Scientist: What is the target?

Colleague: A phage head closure protein from Planococcaceae, possibly just one domain of it.

Scientist: And the site?

Colleague: It spans a helical stretch around Ile54 and Met57, strands carrying Val90, Ile105 and Lys107, and loop residues such as Leu47. Every structure and binding effect here is a computed estimate, not a measurement.

Scientist: Here is the target sequence: MAYTSIGQMKSRIDFYGIKIIRDEYGDTEKVRTKVYSCWADIKTQYLKDVTATIGTMLENTINFVIRHQKDIAITNDMEIVHEGITYQIVQIQNDIQYKKFDTIIAKRKG

And the starting minibinder, which meets it through helices 1 and 4: GYHISRDAFDKLMLEMLRTLFEVLFQILKGEDTTANKATLRELVARLRAVVEAYRKSPDLQKVISEDEYKEARRYVANGEALLQ

Modelled complex:
């Protein structure tokens, strides 16, 4: 994992989750809703020294490196939108030791 | 012939990719992989069935593109490698 800092986070990304909304008749609806936005550093190659097998796993994936957030739990069922492109979250790697940055491995939807 | 809906295929591919990464990172961290390898074995078996049927099934070819078929083959190969 490459080191990053806040000064290198130049891309704005949005996280979308599902909220349940109840209408005036008591019926529920699931609505895709922006739940968090942050600055990110975007990396297209995560593990440069891994085997060819692991390299093919990374094909069509992208890494979003964000500042660790205590108040908002980012979960795998959320989606990321960046410049109109939607990404499905594949893996969230939290920095347990230093808790400064999280890496989100994502795959373009579609 | 073998049949899978588009939604079921998308879910299988995403779960396969997630499980591949879970096992990979457990290996790199020296963590116990037993539970996730069991899940990976099941997913490999399911996805392999799709891959092996693809060329023999016009119905699968209508649901799954050639590029997606090749991606599925890579996921199976990656899963088998991690299960070694």
């Amino acid at each position: 994992m490459a080191y990053t800092s806040i000064g290198q986070m130049k891309s704005r990304i949005d996280f979308y989750g599902i909220k349940i909304i109840r209408d005036e008749y008591g019926d529920t609806e699931k609505v895709r809703t922006k739940v968090y936005s942050c600055w990110a550093d975007i990396k297209t190659q995560y593990l440069k020294d891994v085997t060819a097998t692991i390299g093919t796993m990374l094909e069509n994936t992208i890494n979003f490196v964000i500042r660790h957030q205590k108040d908002i739990a980012i979960t795998n069922d959320m989606e990321i939108v960046h410049e109109g492109i939607t990404y499905q979250i594949v893996q969230i790697q939290n920095d347990i030791q230093y808790k400064k940055f999280d890496t989100i491995i994502a795959k373009r939807k579609g | 012939g073998y049949h899978i809906s588009r939604d079921a295929f998308d879910k299988l591919m995403l779960e396969m990719l997630r499980t591949l990464f879970e096992v990979l990172f457990q290996i790199l961290k020296g963590e116990d992989t037993t539970a996730n390898k069991a899940t990976l074995r099941e997913l490999v078996a399911r996805l392999r069935a799709v891959v092996e049927a693809y060329r023999k099934s016009p119905d699968l070819q209508k649901v799954i593109s050639e590029d997606e078929y090749k991606e599925a083959r890579r996921y199976v190969a990656n899963g088998e490698a991690l299960l070694q």

Do the binder substitutions Leu20Asn and Phe21Leu reduce its affinity?

Colleague: Yes, predicted affinity decreases, and no reliable pose emerges. In helix 1, Leu20 touched the target's Met57, while Phe21 lay against Met57, Leu58, Val90, Gln91 and Ile105. Polar asparagine and smaller leucine may cover this greasy patch poorly, but their effects can't be separated.

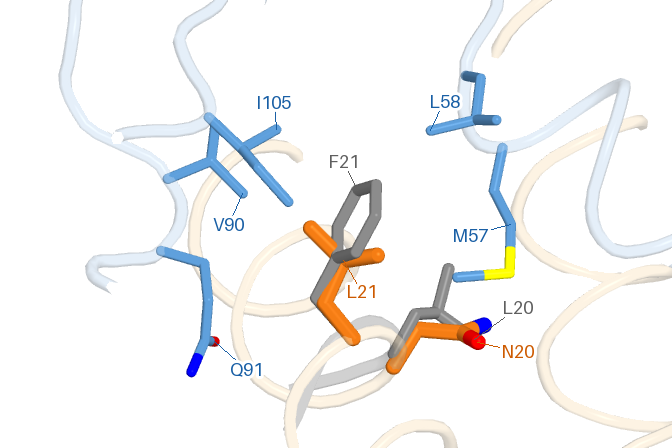
Leu20Asn and Phe21Leu overlaid on the earlier pose near Met57 and Val90, with old side chains gray, new ones orange and target residues blue. Dashes in these pictures mark polar contacts in a single prediction; the text goes by what most predictions agree on, which may be fewer bonds.

Scientist: What's the likely effect of Leu14Phe with Phe25Tyr?

Colleague: Likely a loss in binding, again with an uncertain pose. These helix 1 residues rested on the target's Gln88 and on its Leu47, Gln91, Gln93 and Ile105, respectively. Either larger replacement might crowd the interface.

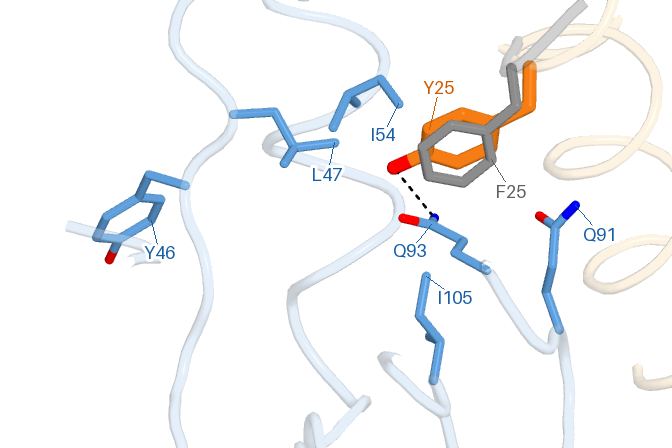
Phe25Tyr beside the target's Leu47, Gln93 and Ile105.

Scientist: Judge the Asn78Ala mutant: does binding drop?

Colleague: No, it climbs sharply in the prediction, making this the working design. Position 78, in helix 4, touches the target's Met57 before and after, and a small nonpolar group probably suits methionine better than an amide does. The binder's Phe21 also gains Thr61 and Leu24 gains Leu47, while Phe25 leaves Gln91.

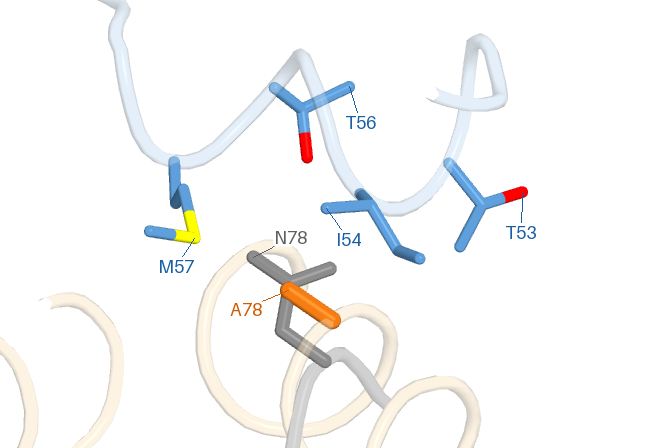
Asn78Ala near the target's Ile54 and Met57.

Scientist: With Phe25Tyr alone, does it still hold on as well as before?

Colleague: Yes, about as well, as modelled. The ring keeps the target's Leu47 and Ile105, adds Gln93 and hydrogen bonds to Gln45. The new bond may only repay the cost of taking the hydroxyl out of water. We keep phenylalanine.

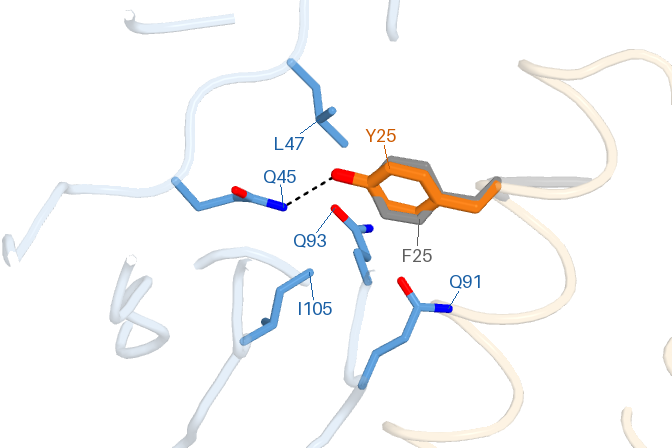
Phe25Tyr among the target's Gln45, Leu47, Gln93 and Ile105.

Scientist: Does Ala81Met reduce affinity?

Colleague: Yes, predicted affinity falls steeply. Ala81, in helix 4, sat against the target's Ile54. Methionine meets Thr53 instead, and the binder's Leu82 loses Ile54 too, suggesting that a long side chain disrupts the close fit.

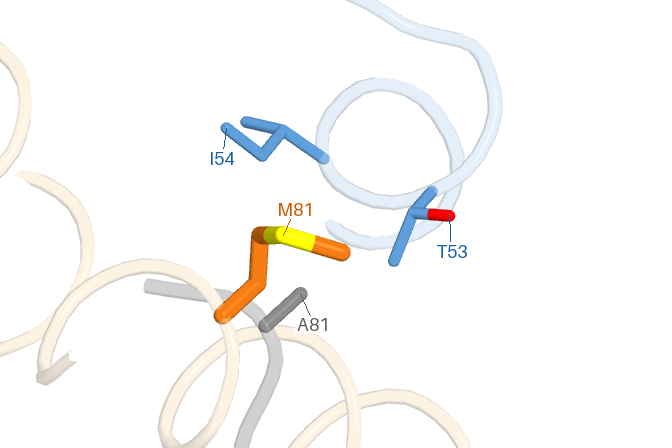
Ala81Met beside the target's Thr53 and Ile54.

Scientist: What should we expect from Arg74Gln?

Colleague: Likely a large loss. In helix 4, neutral glutamine keeps the target's Thr56 but gives up arginine's salt bridge to Glu59. The binder's Leu24 also loses Leu47 and Met57, and Ala81 loses Ile54, so the cost may extend beyond the charge.

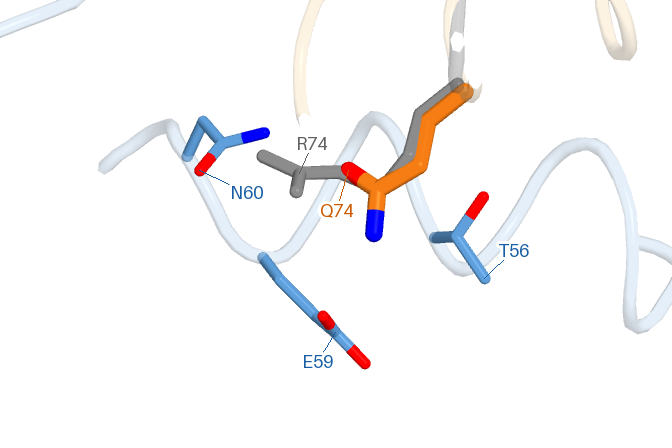
Arg74Gln near the target's Thr56, Glu59 and Asn60.

Scientist: Does binding drop with Leu24Ala?

Colleague: Yes, it is predicted to drop. From helix 1, leucine reached the target's Leu47, Ile54 and Met57. Alanine retains only Ile54, presumably leaving hydrophobic surface poorly covered.

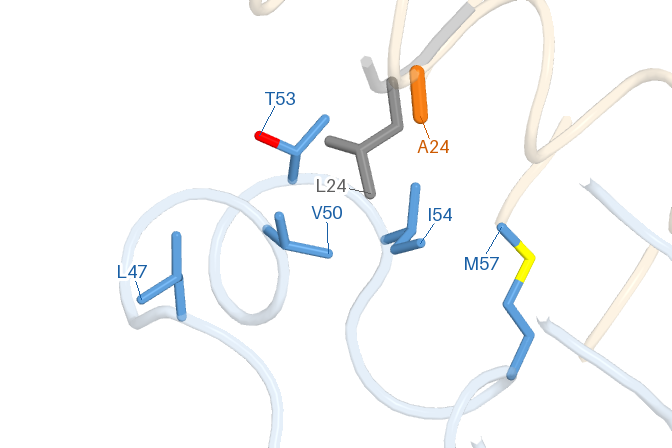
Leu24Ala facing the target's Leu47, Ile54 and Met57.

Scientist: Does the mutant with Asp7Glu and Ala81Val hold on as well?

Colleague: No, far less well in the model. Position 7, in helix 1, makes no lasting contact either way, and valine keeps the target's Ile54 while adding Thr53. The binder's Phe21 loses Thr61, but the contacts hardly explain so large a decline.

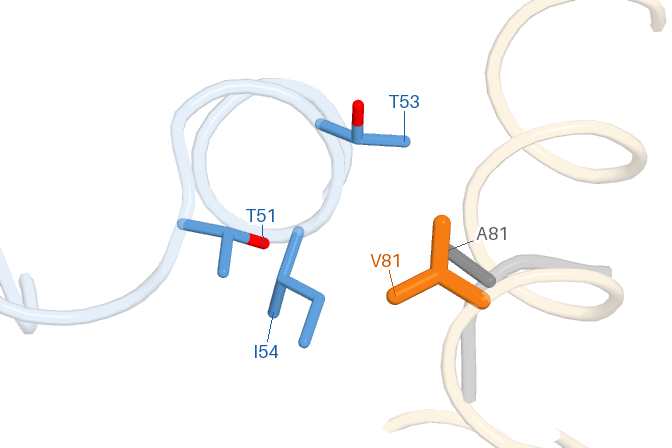
Ala81Val next to the target's Thr53 and Ile54.

Scientist: Does Leu17Gly weaken binding?

Colleague: Yes, greatly, in the prediction, leaving no dependable pose. Leu17 lay against the target's Val90 and Lys107. Glycine removes that side chain and may also loosen helix 1.

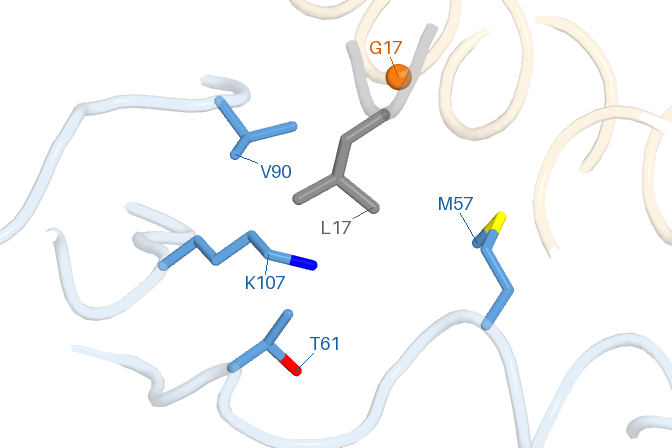
Leu17Gly near the target's Val90 and Lys107.

Scientist: What's the likely effect of Arg74Gln and Ala81Val together?

Colleague: Likely a gain, and this becomes the working design. Gln74 keeps the target's Thr56 and trades the Glu59 salt bridge for a hydrogen bond to Asn60, while Val81 covers Thr53 and Ile54. Both appeared in poorer mutants, so they may depend on each other, perhaps with valine seating helix 4 where glutamine can reach Asn60.

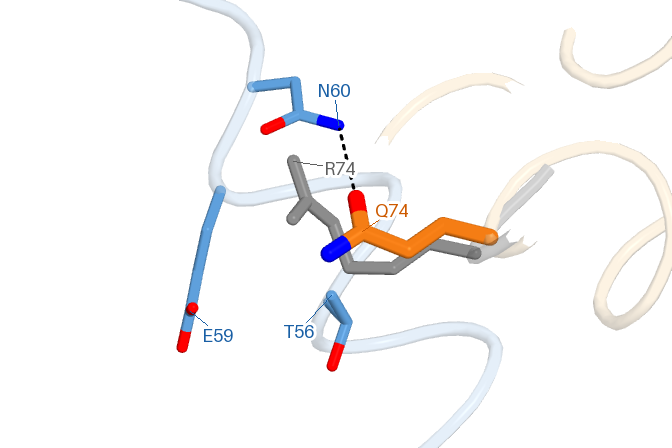
Arg74Gln with the target's Thr56, Glu59 and Asn60.

Scientist: Judge Arg18Leu with Leu24Pro: does binding drop?

Colleague: Yes, predicted binding plunges, with no settled pose. Arg18, in helix 1, touched the target's Val90 and hydrogen bonded to the backbone of Asn76 and Ile89. Leucine's side chain can't form those bonds, and proline may kink the helix where Leu24 met Leu47 and Ile54.

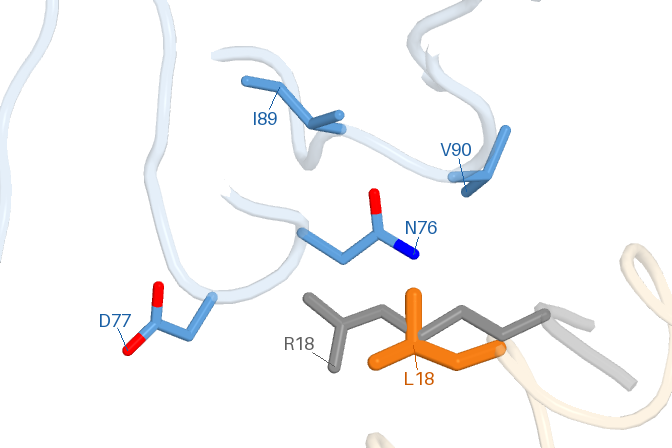
Arg18Leu near the target's Asn76, Ile89 and Val90.

Scientist: Does it hold on as well with Arg18Gln and Lys70Arg?

Colleague: No, the modelled hold is much weaker. Gln18 keeps the target's Ile89 and Val90 but misses Asn76, possibly because it is shorter. Position 70, in helix 4, has no consistent contact either way, so suspicion leans toward position 18. The binder's Gln74 also loses its bond to Asn60.

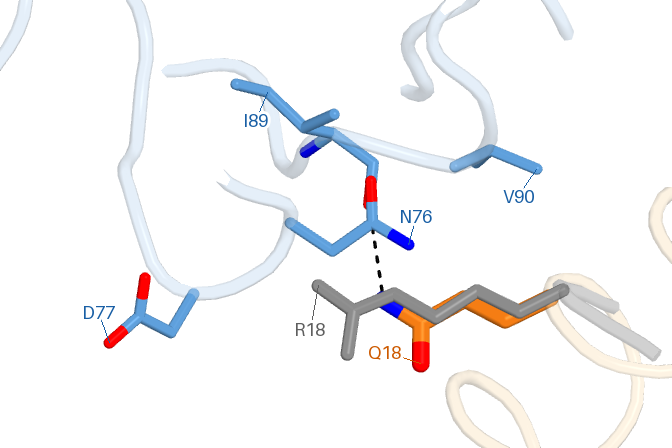
Arg18Gln beside the target's Asn76, Ile89 and Val90.

Scientist: Do Val81Ser and Leu82Val reduce affinity?

Colleague: Yes, computed affinity decreases sharply. Both helix 4 residues pressed on the target's Ile54, and Val81 on Thr53 as well. Now serine just grazes Thr51 and valine only brushes Ile54, so the pair probably offers too little nonpolar surface.

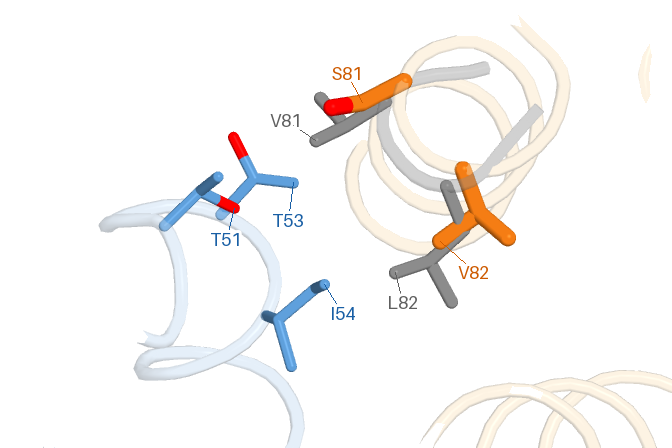
Val81Ser and Leu82Val near the target's Thr51, Thr53 and Ile54.

Scientist: What would Phe25Met with Val81Lys do?

Colleague: Likely cause a large loss, and the pose becomes unclear. Flexible methionine replaces the ring on the target's Leu47 and Ile105, while a long, charged lysine replaces the valine on Thr53 and Ile54. Either could be responsible.

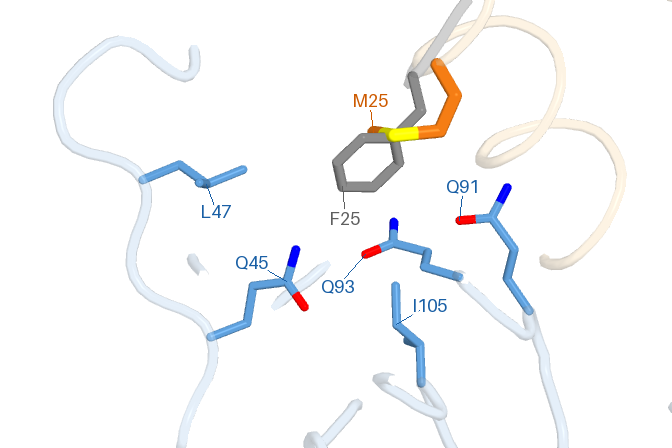
Phe25Met near the target's Leu47 and Ile105.

Scientist: Does binding drop with Arg18His and Phe21Tyr?

Colleague: Yes, steeply in the prediction, with no convincing pose. Histidine probably lacks arginine's reach to the target's backbone at Asn76 and Ile89, and tyrosine brings a hydroxyl to the largely nonpolar patch of Met57, Leu58 and Val90.

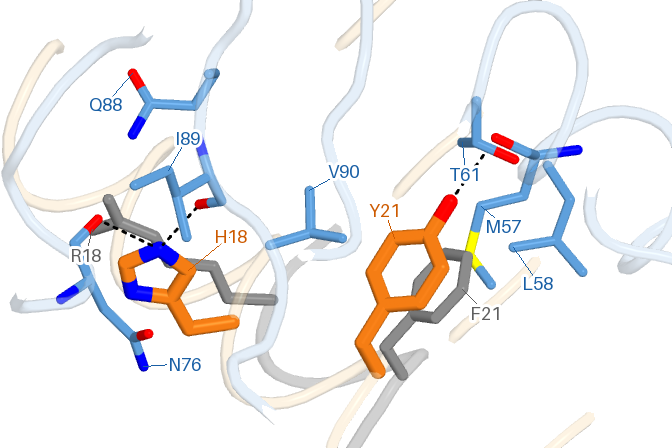
Arg18His and Phe21Tyr near the target's Met57, Asn76, Ile89 and Val90.

Scientist: Does the mutant with Leu20Pro and Phe25Tyr hold on as well?

Colleague: No, it is expected to hold far less well, and its placement is uncertain. Tyrosine was tolerated earlier, so proline is the likelier cause. It replaces a leucine touching the target's Met57 and removes a backbone hydrogen bond donor within helix 1.

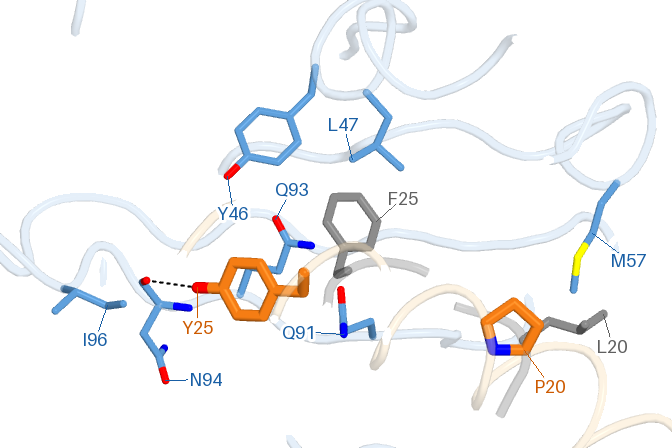
Leu20Pro and Phe25Tyr near the target's Leu47 and Met57.

Scientist: Does Asp67Arg lower affinity?

Colleague: Yes, predicted affinity falls a long way. Asp67, in helix 4, had no regular target contact, and arginine merely skims the target's Gly110. The charge reversal might matter, but the contacts leave this unexplained.

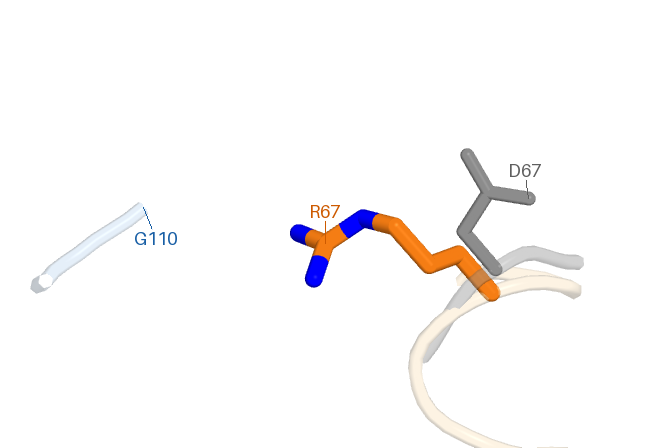
Asp67Arg near the target's Gly110.

Scientist: What's the likely effect of Phe21Ile with Leu28Gln?

Colleague: Likely a gain, so both are carried forward. Ile21 keeps the target's Met57 and Val90 and adds Gln91, giving up Leu58, Thr61 and Ile105. The binder's Leu17 takes over Thr61, Leu24 takes Leu58, and Glu71 reaches Asn60. At position 28 in helix 1, leucine rested on Leu47, whereas glutamine lightly touches Leu47, Lys48 and Val50. The smaller isoleucine may let its neighbours settle in, but neither substitution can be credited alone.

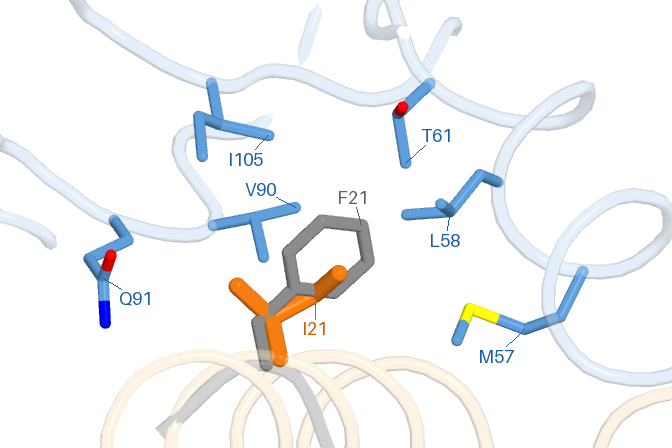
Phe21Ile among the target's Met57, Leu58, Val90 and Gln91.

Scientist: Which design is best overall?

Colleague: That last mutant, combining Phe21Ile, Leu28Gln, Arg74Gln, Asn78Ala and Ala81Val. It is predicted to bind far better than the start, with a confidently modelled interface.

Its sequence is: GYHISRDAFDKLMLEMLRTLIEVLFQIQKGEDTTANKATLRELVARLRAVVEAYRKSPDLQKVISEDEYKEARQYVAAGEVLLQ

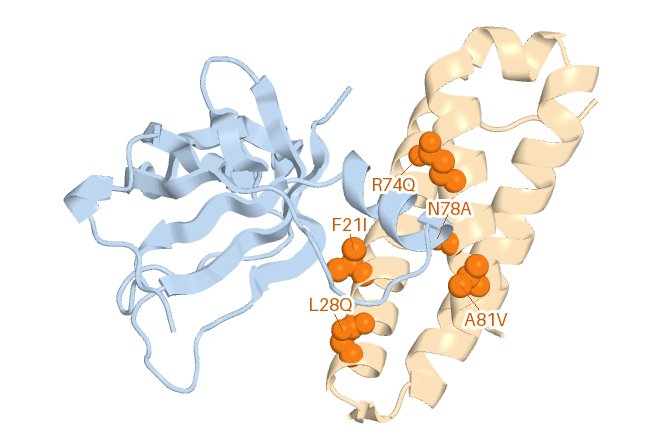
The final complex, with the target pale blue, the binder pale orange and side chains that differ from the start as orange spheres.

Scientist: So what does this target want from a binder?

Colleague: In helix 1, the predictions favor leucines at 17, 20 and 24 and isoleucine at 21, covering the target's hydrophobic surface around Ile54, Met57 and Val90. They favor an aromatic ring at 25 against Leu47 and Ile105, and arginine at 18 for the backbone of Asn76 and Ile89.

In helix 4, they favor small Ala78 against Met57, with compact Val81 and Leu82 on Ile54. Gln74 bonds to Asn60 but is favored only alongside Val81, and Glu71 pairs with Lys107 throughout.

They argue against proline or glycine in helix 1, trimming Leu24, long or polar side chains at 81, and arginine at 67, though several of those lessons come from paired substitutions.